The target was a bacterial DUF3126 domain-containing protein.

Target sequence: MNPYEIKKLNVYFKRMFGSGIDIKPRVNQTDSVEVFINSEFIGLIYKDDEDGEISYNFSMSILNDDL

Starting nanobody, numbered sequentially along the chain: QVQLVESGGGLVQAGGSLRLSCGASGTTLPPYYMGWYRQASGKQRELVASIRIYGSTYYADSVKGRFTISRDNAKNTVYLQMNSLKPEDTAVYYCKATLVYGRQVYAYWGQGTQVTVSS

The predicted pose of the binder on its target:
Amino acid sequence: MNPYEIKKLNVYFKRMFGSGIDIKPRVNQTDSVEVFINSEFIGLIYKDDEDGEISYNFSMSILNDDL
Amino acid sequence: QVQLVESGGGLVQAGGSLRLSCGASGTTLPPYYMGWYRQASGKQRELVASIRIYGSTYYADSVKGRFTISRDNAKNTVYLQMNSLKPEDTAVYYCKATLVYGRQVYAYWGQGTQVTVSS
């Protein structure tokens, strides 16, 4: 993912989830980025470029003990 | 089956030191992200320190300069060195790890270890 895509994802996620969101590039990984809220790592966003259509998938694990 | 096991808790006098360990078993994959959390009686669990797989760290303001997080990927273990301990550091300390397999993210909690700091 390029810096422009990361900037747009930051704007989108902050609008959806609040100003505590921070989206950071991964070391040596170009198809995914790290998602933080209030300095806590919560998951990854992967770019999906299948069939000429671009989408982004957010993966987060939610544990029963956190509910 | 992945399990996190904390150790190194106990009773210590104010000004003392403890080293907590969190070992991950049931996987050879080093955790992508590991964090130490604590929960004092009657309070919410809080993030104390964390470390990413490539060594980048975070510390809560309340522990900066006193606590150091480190990791040994060969042993799948993360450490929390706690120096200059204060009574307000008394809590159950929990380890949380996040593993990444392909595009999937998996998180795990440890069982907790008690740290008690006496005046």
């Amino acid at each position: 993912m390029n810096p422009y895509e990361i900037k747009k994802l930051n704007v989108y996620f902050k609008r959806m989830f609040g100003s505590g969101i921070d989206i950071k590039p991964r070391v040596n990984q170009t198809d995914s980025v790290e998602v933080f809220i209030n300095s806590e790592f919560i998951g990854l966003i992967y770019k999906d470029d299948e069939d000429g259509e671009i989408s982004y998938n957010f993966s987060m694990s939610i544990l029963n003990d956190d509910l | 089956q992945v399990q996190l096991v904390e150790s190194g808790g106990g009773l210590v006098q104010a000004g003392g030191s403890l080293r907590l360990s969190c070992g991950a078993s049931g996987t050879t994959l080093p955790p992508y992200y590991m964090g130490w959390y604590r929960q004092a009686s009657g309070k919410q669990r809080e993030l104390v320190a964390s470390i990413r797989i490539y060594g980048s760290t975070y510390y809560a303001d309340s522990v900066k300069g006193r606590f150091t997080i480190s990791r040994d990927n060969a042993k799948n273990t993360v450490y929390l060195q706690m120096n200059s301990l204060k009574p307000e550091d008394t809590a159950v300390y929990y380890c949380k790890a996040t593993l990444v397999y392909g595009r999937q993210v998996y998180a795990y909690w440890g069982q907790g270890t008690q740290v008690t700091v006496s005046s």

All structures and binding outcomes described here were predicted by computation, and none was measured.

The first mutant combined R52N in CDR2 with R103G in CDR3, and its predicted affinity was lower than that of the starting nanobody. R52 had formed a salt bridge with target E34 and lain against F36, although it also sat near the like charge of K24. R103 had paired with target D31 and rested on Y46. The mutant could not be placed reliably on the target, so the cost of each replacement was unknown.

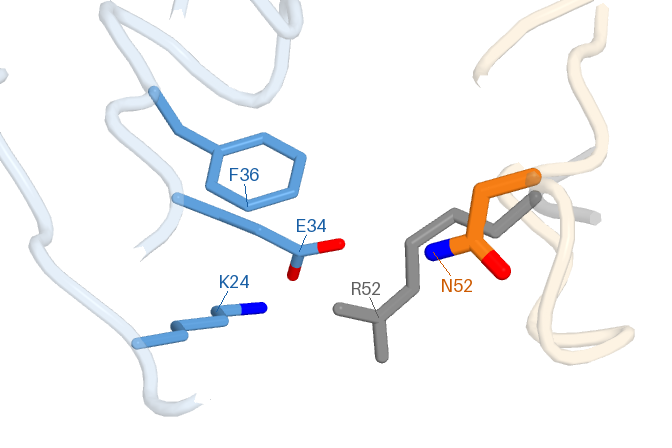
R52N, overlaid on the earlier design's pose near target K24, E34 and F36, with the old side chain in gray, the new one in orange and target residues in blue. These views use one predicted model apiece and draw its polar contacts as dashes; the text goes by what most predictions agree on, which may be fewer bonds.

Y58L in CDR2 with Q104T in CDR3 was expected to reduce affinity. Y58 had packed against target S39, while Q104 had only grazed target S59. No dependable complex was obtained, and these modest contacts did little to explain the loss.

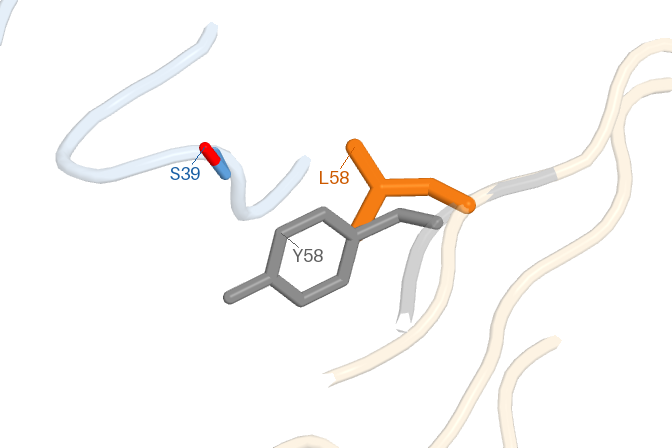
Y58L beside target S39.

R103P alone also gave a lower predicted affinity. Proline could not keep the salt bridge to target D31, and its ring restricts the backbone. Either effect may have mattered in this version of CDR3, but the binding mode was too uncertain to tell.

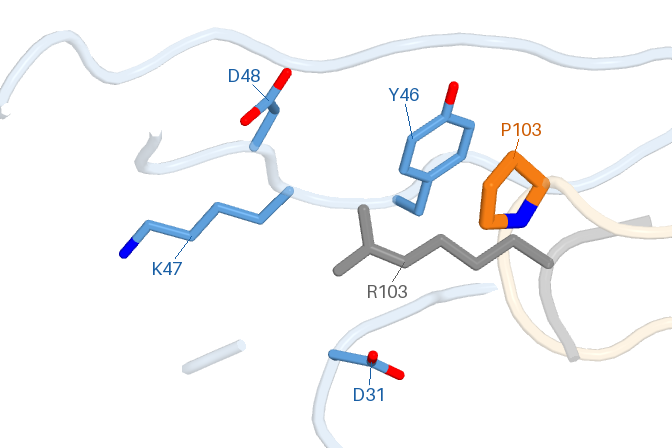
R103P with target D31, Y46, K47 and D48.

With Y32K in CDR1 and Y58T, predicted affinity fell sharply. Y32 had hydrogen-bonded to target R26 and E34 and packed against both, as well as F41. Lysine lacks the flat ring and would bring a positive charge near R26. That was a plausible cause, although the complex was poorly defined and the Y58 contact with target S39 had been altered too.

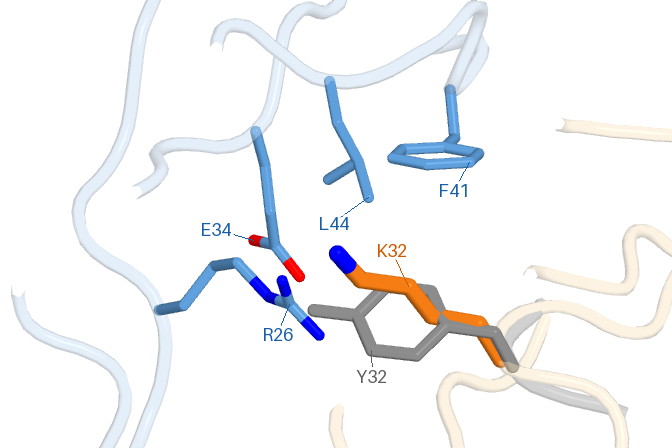
Y32K, overlaid on the earlier design's pose, with target R26, E34, F41 and L44.

The single replacement R52M was expected to enhance affinity. Methionine gave up the salt bridge to target E34 but kept the contact with F36 and added one with F41. A flexible, nonpolar side chain probably suited these aromatic rings better, and it removed the charge near target K24. This mutant became the parent sequence, the best design so far and the basis for comparison.

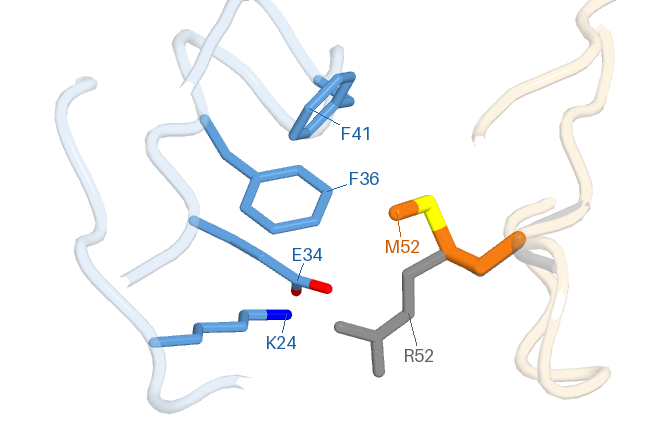
R52M among target K24, E34, F36 and F41.

Pairing Y33F in CDR1 with M52N lowered predicted affinity. F33 extended its packing from target F41 to E34 and F36, and binder Y54 gained a hydrogen bond to the backbone of target V27. The short, polar N52, however, lost both aromatic contacts and made only slight contact with target E34. The loss at position 52 seemed to outweigh the gains, though the replacements were not separated.

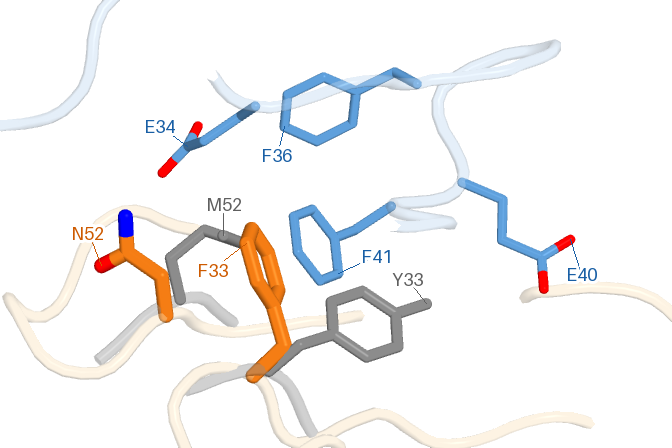
Y33F and M52N with target E34, F36, E40 and F41.

Y32G together with Y58F was expected to reduce affinity greatly. Glycine removed the side chain that had engaged target R26, E34 and F41, whereas F58, near target S39, lacked only a hydroxyl. Position 32 was therefore the likelier cause, but no trustworthy structure was available to confirm it.

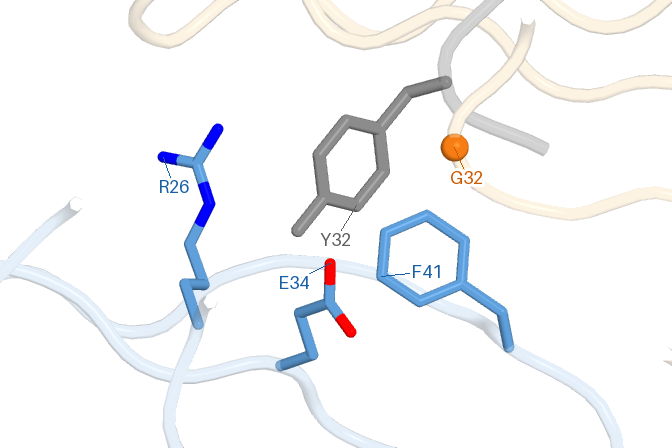
Y32G with target R26, E34 and F41.

Predicted affinity was also far lower for Y33R with Y108I in CDR3. Y33 had rested on target F41, and Y108 had lain at the edge of contact with target L63. Putting a charge against the phenylalanine may have been costly, although the mutant's placement remained unresolved and neither replacement was tested alone.

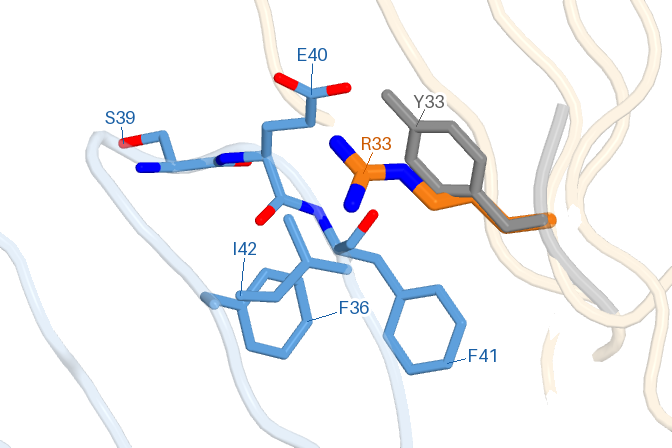
Y33R, overlaid on the earlier design's pose, with target F36, S39, E40, F41 and I42.

G102E in CDR3 raised predicted affinity. The backbone of G102 had hydrogen-bonded to target Y46, yet E102 made no persistent contact with the target. Instead, the neighboring R103 gained a hydrogen bond to the backbone of target K47. The benefit may have come from a shift in the loop, since no direct contact accounted for it. G102E was added to the parent sequence.

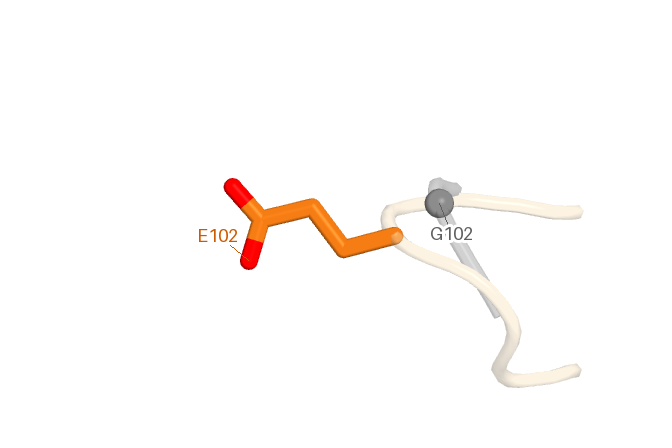
G102E, with no target residue close enough to be drawn.

The mutant carrying Y54G in CDR2 and R103N had a lower predicted affinity. In the parent sequence, Y54 had packed against target V27 and E34 and hydrogen-bonded to E34, and glycine kept none of this. N103 still lay on target Y46 but lost the salt bridge to D31 and the bond to the K47 backbone. Both sites thus gave up interactions with no evident compensation.

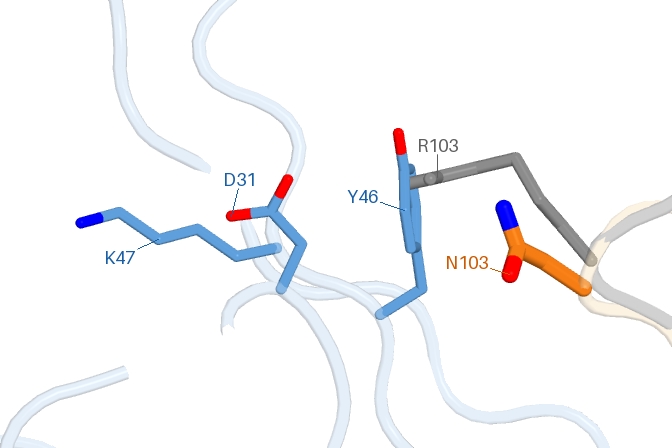
R103N with target D31, Y46 and K47.

R103P, now combined with Y106I in CDR3, was expected to enhance affinity. Proline gave up target D31 and K47 but stayed against Y46, and its backbone hydrogen-bonded to S59. I106 packed against target S61 and L63, where tyrosine had only brushed S61. Binder E102 now formed a salt bridge with target R26 and both hydrogen-bonded to and packed against Y46. Meanwhile, binder Q104 and V105 lost their hydrogen bonds to target S59, and V105 moved off G43.

These shifts suggested a rearranged loop. Because R103P alone had been unfavorable earlier, its value here probably depended on its context, which now included M52, E102 and I106. Both replacements entered the parent sequence.

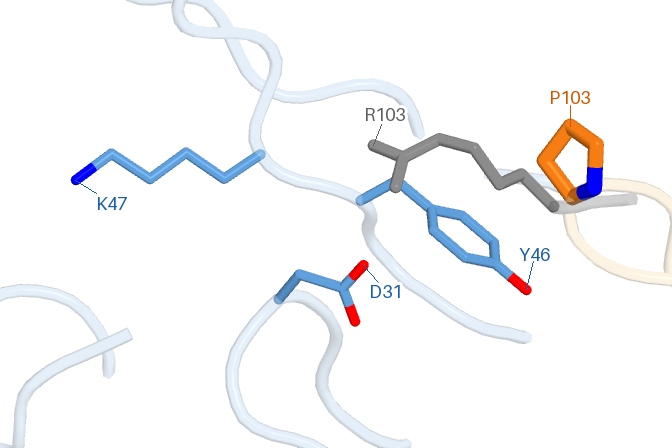
R103P with target D31, Y46 and K47.

Predicted affinity rose again with T98I and A107Y, both in CDR3. I98 kept the contact with target F41, using a wholly nonpolar side chain. A107 had by then been only loosely in touch with target S61, L63 and D66. Y107 packed against target I42 and M60, hydrogen-bonded to the I42 backbone, and paired its own backbone with that of S61.

The backbone of framework residue W109 also bonded to target D66, and W109 packed against it, while binder M52 left target F36 and I106 left L63. The larger ring at 107 appeared to fill unused space, though its share of the gain was not isolated. Both replacements were kept.

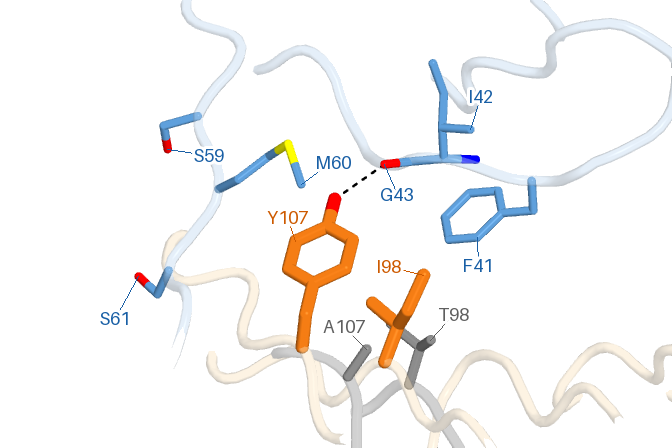
A107Y and T98I with target F41, I42, G43, S59, M60 and S61.

Y32H was expected to reduce affinity. Histidine retained the hydrogen bond to target E34 and the packing on F41 but no longer reached R26. Binder Y54 also shifted from target E34 to V27. New contacts of binder M52 with target F36 and of I98 with target I42 did not compensate, suggesting that the site needed the full reach of tyrosine.

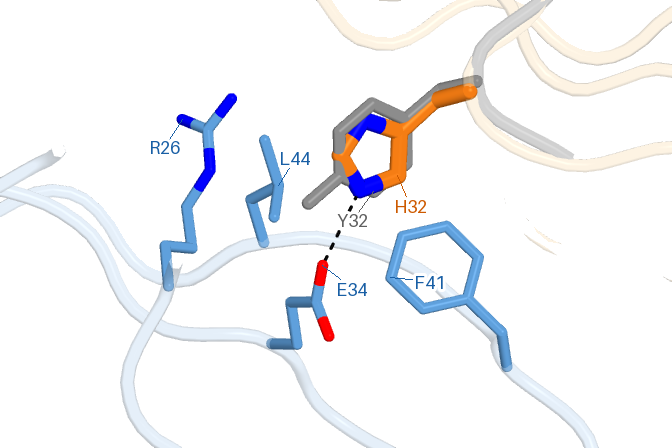
Y32H with target R26, E34, F41 and L44.

V105E in CDR3 produced a large drop in predicted affinity. Glutamate still touched target L44, but the backbone hydrogen bond to S61 disappeared, as did the bond from binder Q104 to the same serine. A carboxylate was probably a poor match for the leucine surface and may have displaced this stretch of the loop.

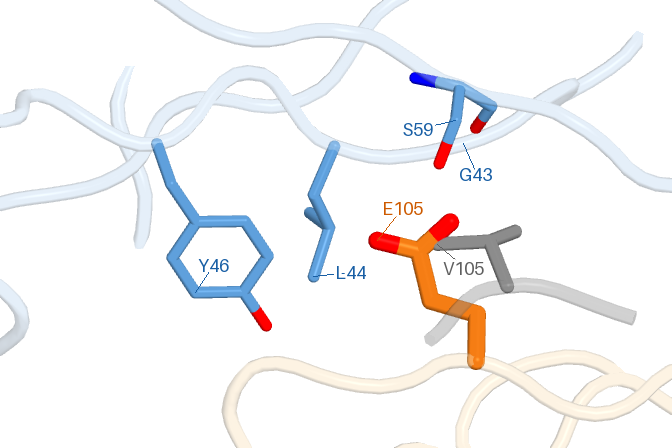
V105E with target G43, L44, Y46 and S59.

For Y32E with Y107I, predicted affinity was much lower. E32 formed a salt bridge with target R26 and still touched F41, but it placed a negative charge beside E34, from which binder Y54 again withdrew. I107 preserved the contact with target M60 and the backbone pairing with S61, yet lost both the packing and the hydrogen bond at I42. The new salt bridge evidently did not make up for the combined losses.

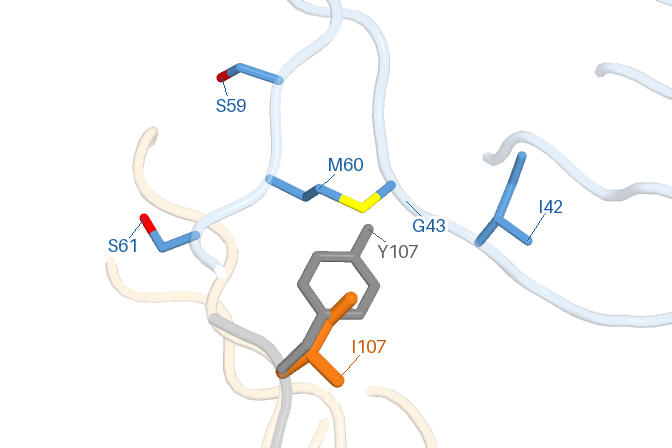
Y107I with target I42, G43, S59, M60 and S61.

Y54E with Y108F was expected to reduce affinity. E54 lost the hydrogen bond and packing at target E34, whose charge may have repelled it. F108 lay against target L63 just as tyrosine had, and binder Y32 added a contact with target L44. The decline therefore more likely arose at position 54.

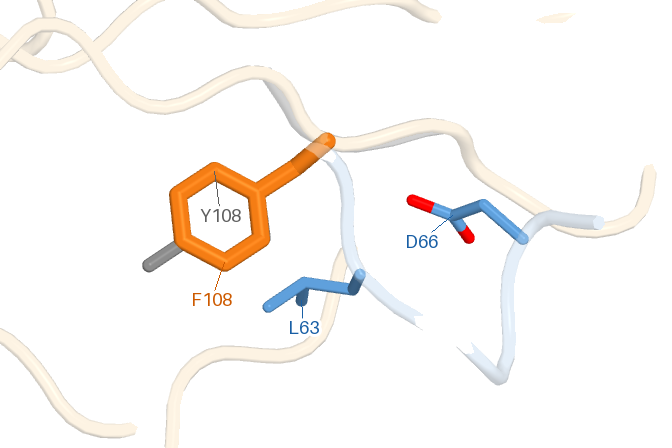
Y108F with target L63 and D66.

Y107R lowered predicted affinity substantially. Arginine still hydrogen-bonded to the backbone of target I42 and S61 and touched M60, but it no longer packed against I42. Binder Q104 and I106 lost their contacts with target S61, and W109 exchanged its backbone bond to target D66 for a different hydrogen bond. Hydrogen bonding at 107 thus seemed insufficient without an uncharged ring between the nonpolar target residues.

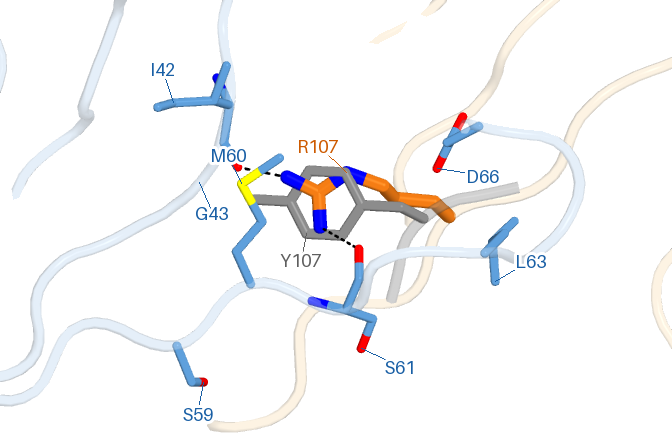
Y107R with target I42, G43, S59, M60, S61, L63 and D66.

The best design overall carried R52M, T98I, G102E, R103P, Y106I and A107Y. Its interface was modelled with confidence, and its predicted affinity was far higher than that of the starting nanobody.

Final sequence: QVQLVESGGGLVQAGGSLRLSCGASGTTLPPYYMGWYRQASGKQRELVASIMIYGSTYYADSVKGRFTISRDNAKNTVYLQMNSLKPEDTAVYYCKAILVYEPQVIYYWGQGTQVTVSS

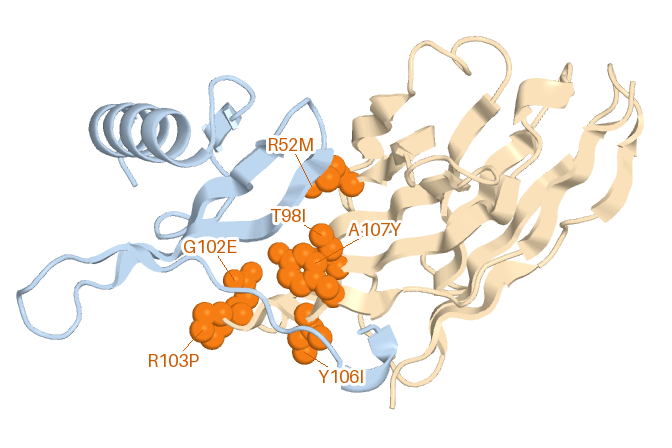
The whole final complex, with the target in pale blue, the binder in pale orange and side chains that differ from the start as orange spheres.

Overall, the predictions favored nonpolar and aromatic cover for the target's strands. Binder Y33, M52 and I98 gathered around target F41, V100 and V105 covered L44, and Y107 spanned I42 and M60. Tyrosine was preferred at binder position 32, where it linked target R26, E34 and F41, and appeared useful at 54 for bonding to E34. The backbone at binder positions 105 and 107 paired with target S61, and Y108 and W109 continued the interface to target L63 and D66.

In the best design, binder charges met opposite charges: E102 paired with target R26 in the loop containing P103 and I106, and framework K96 with target E40, which binder Y37 and L47 also contacted. The latter three positions were never varied. The predictions argued against introducing charge at the nonpolar contacts of binder positions 105 and 107, and probably 33, and against shortening Y32. Less directly, they disfavored asparagine at 52 and acidic side chains near target E34.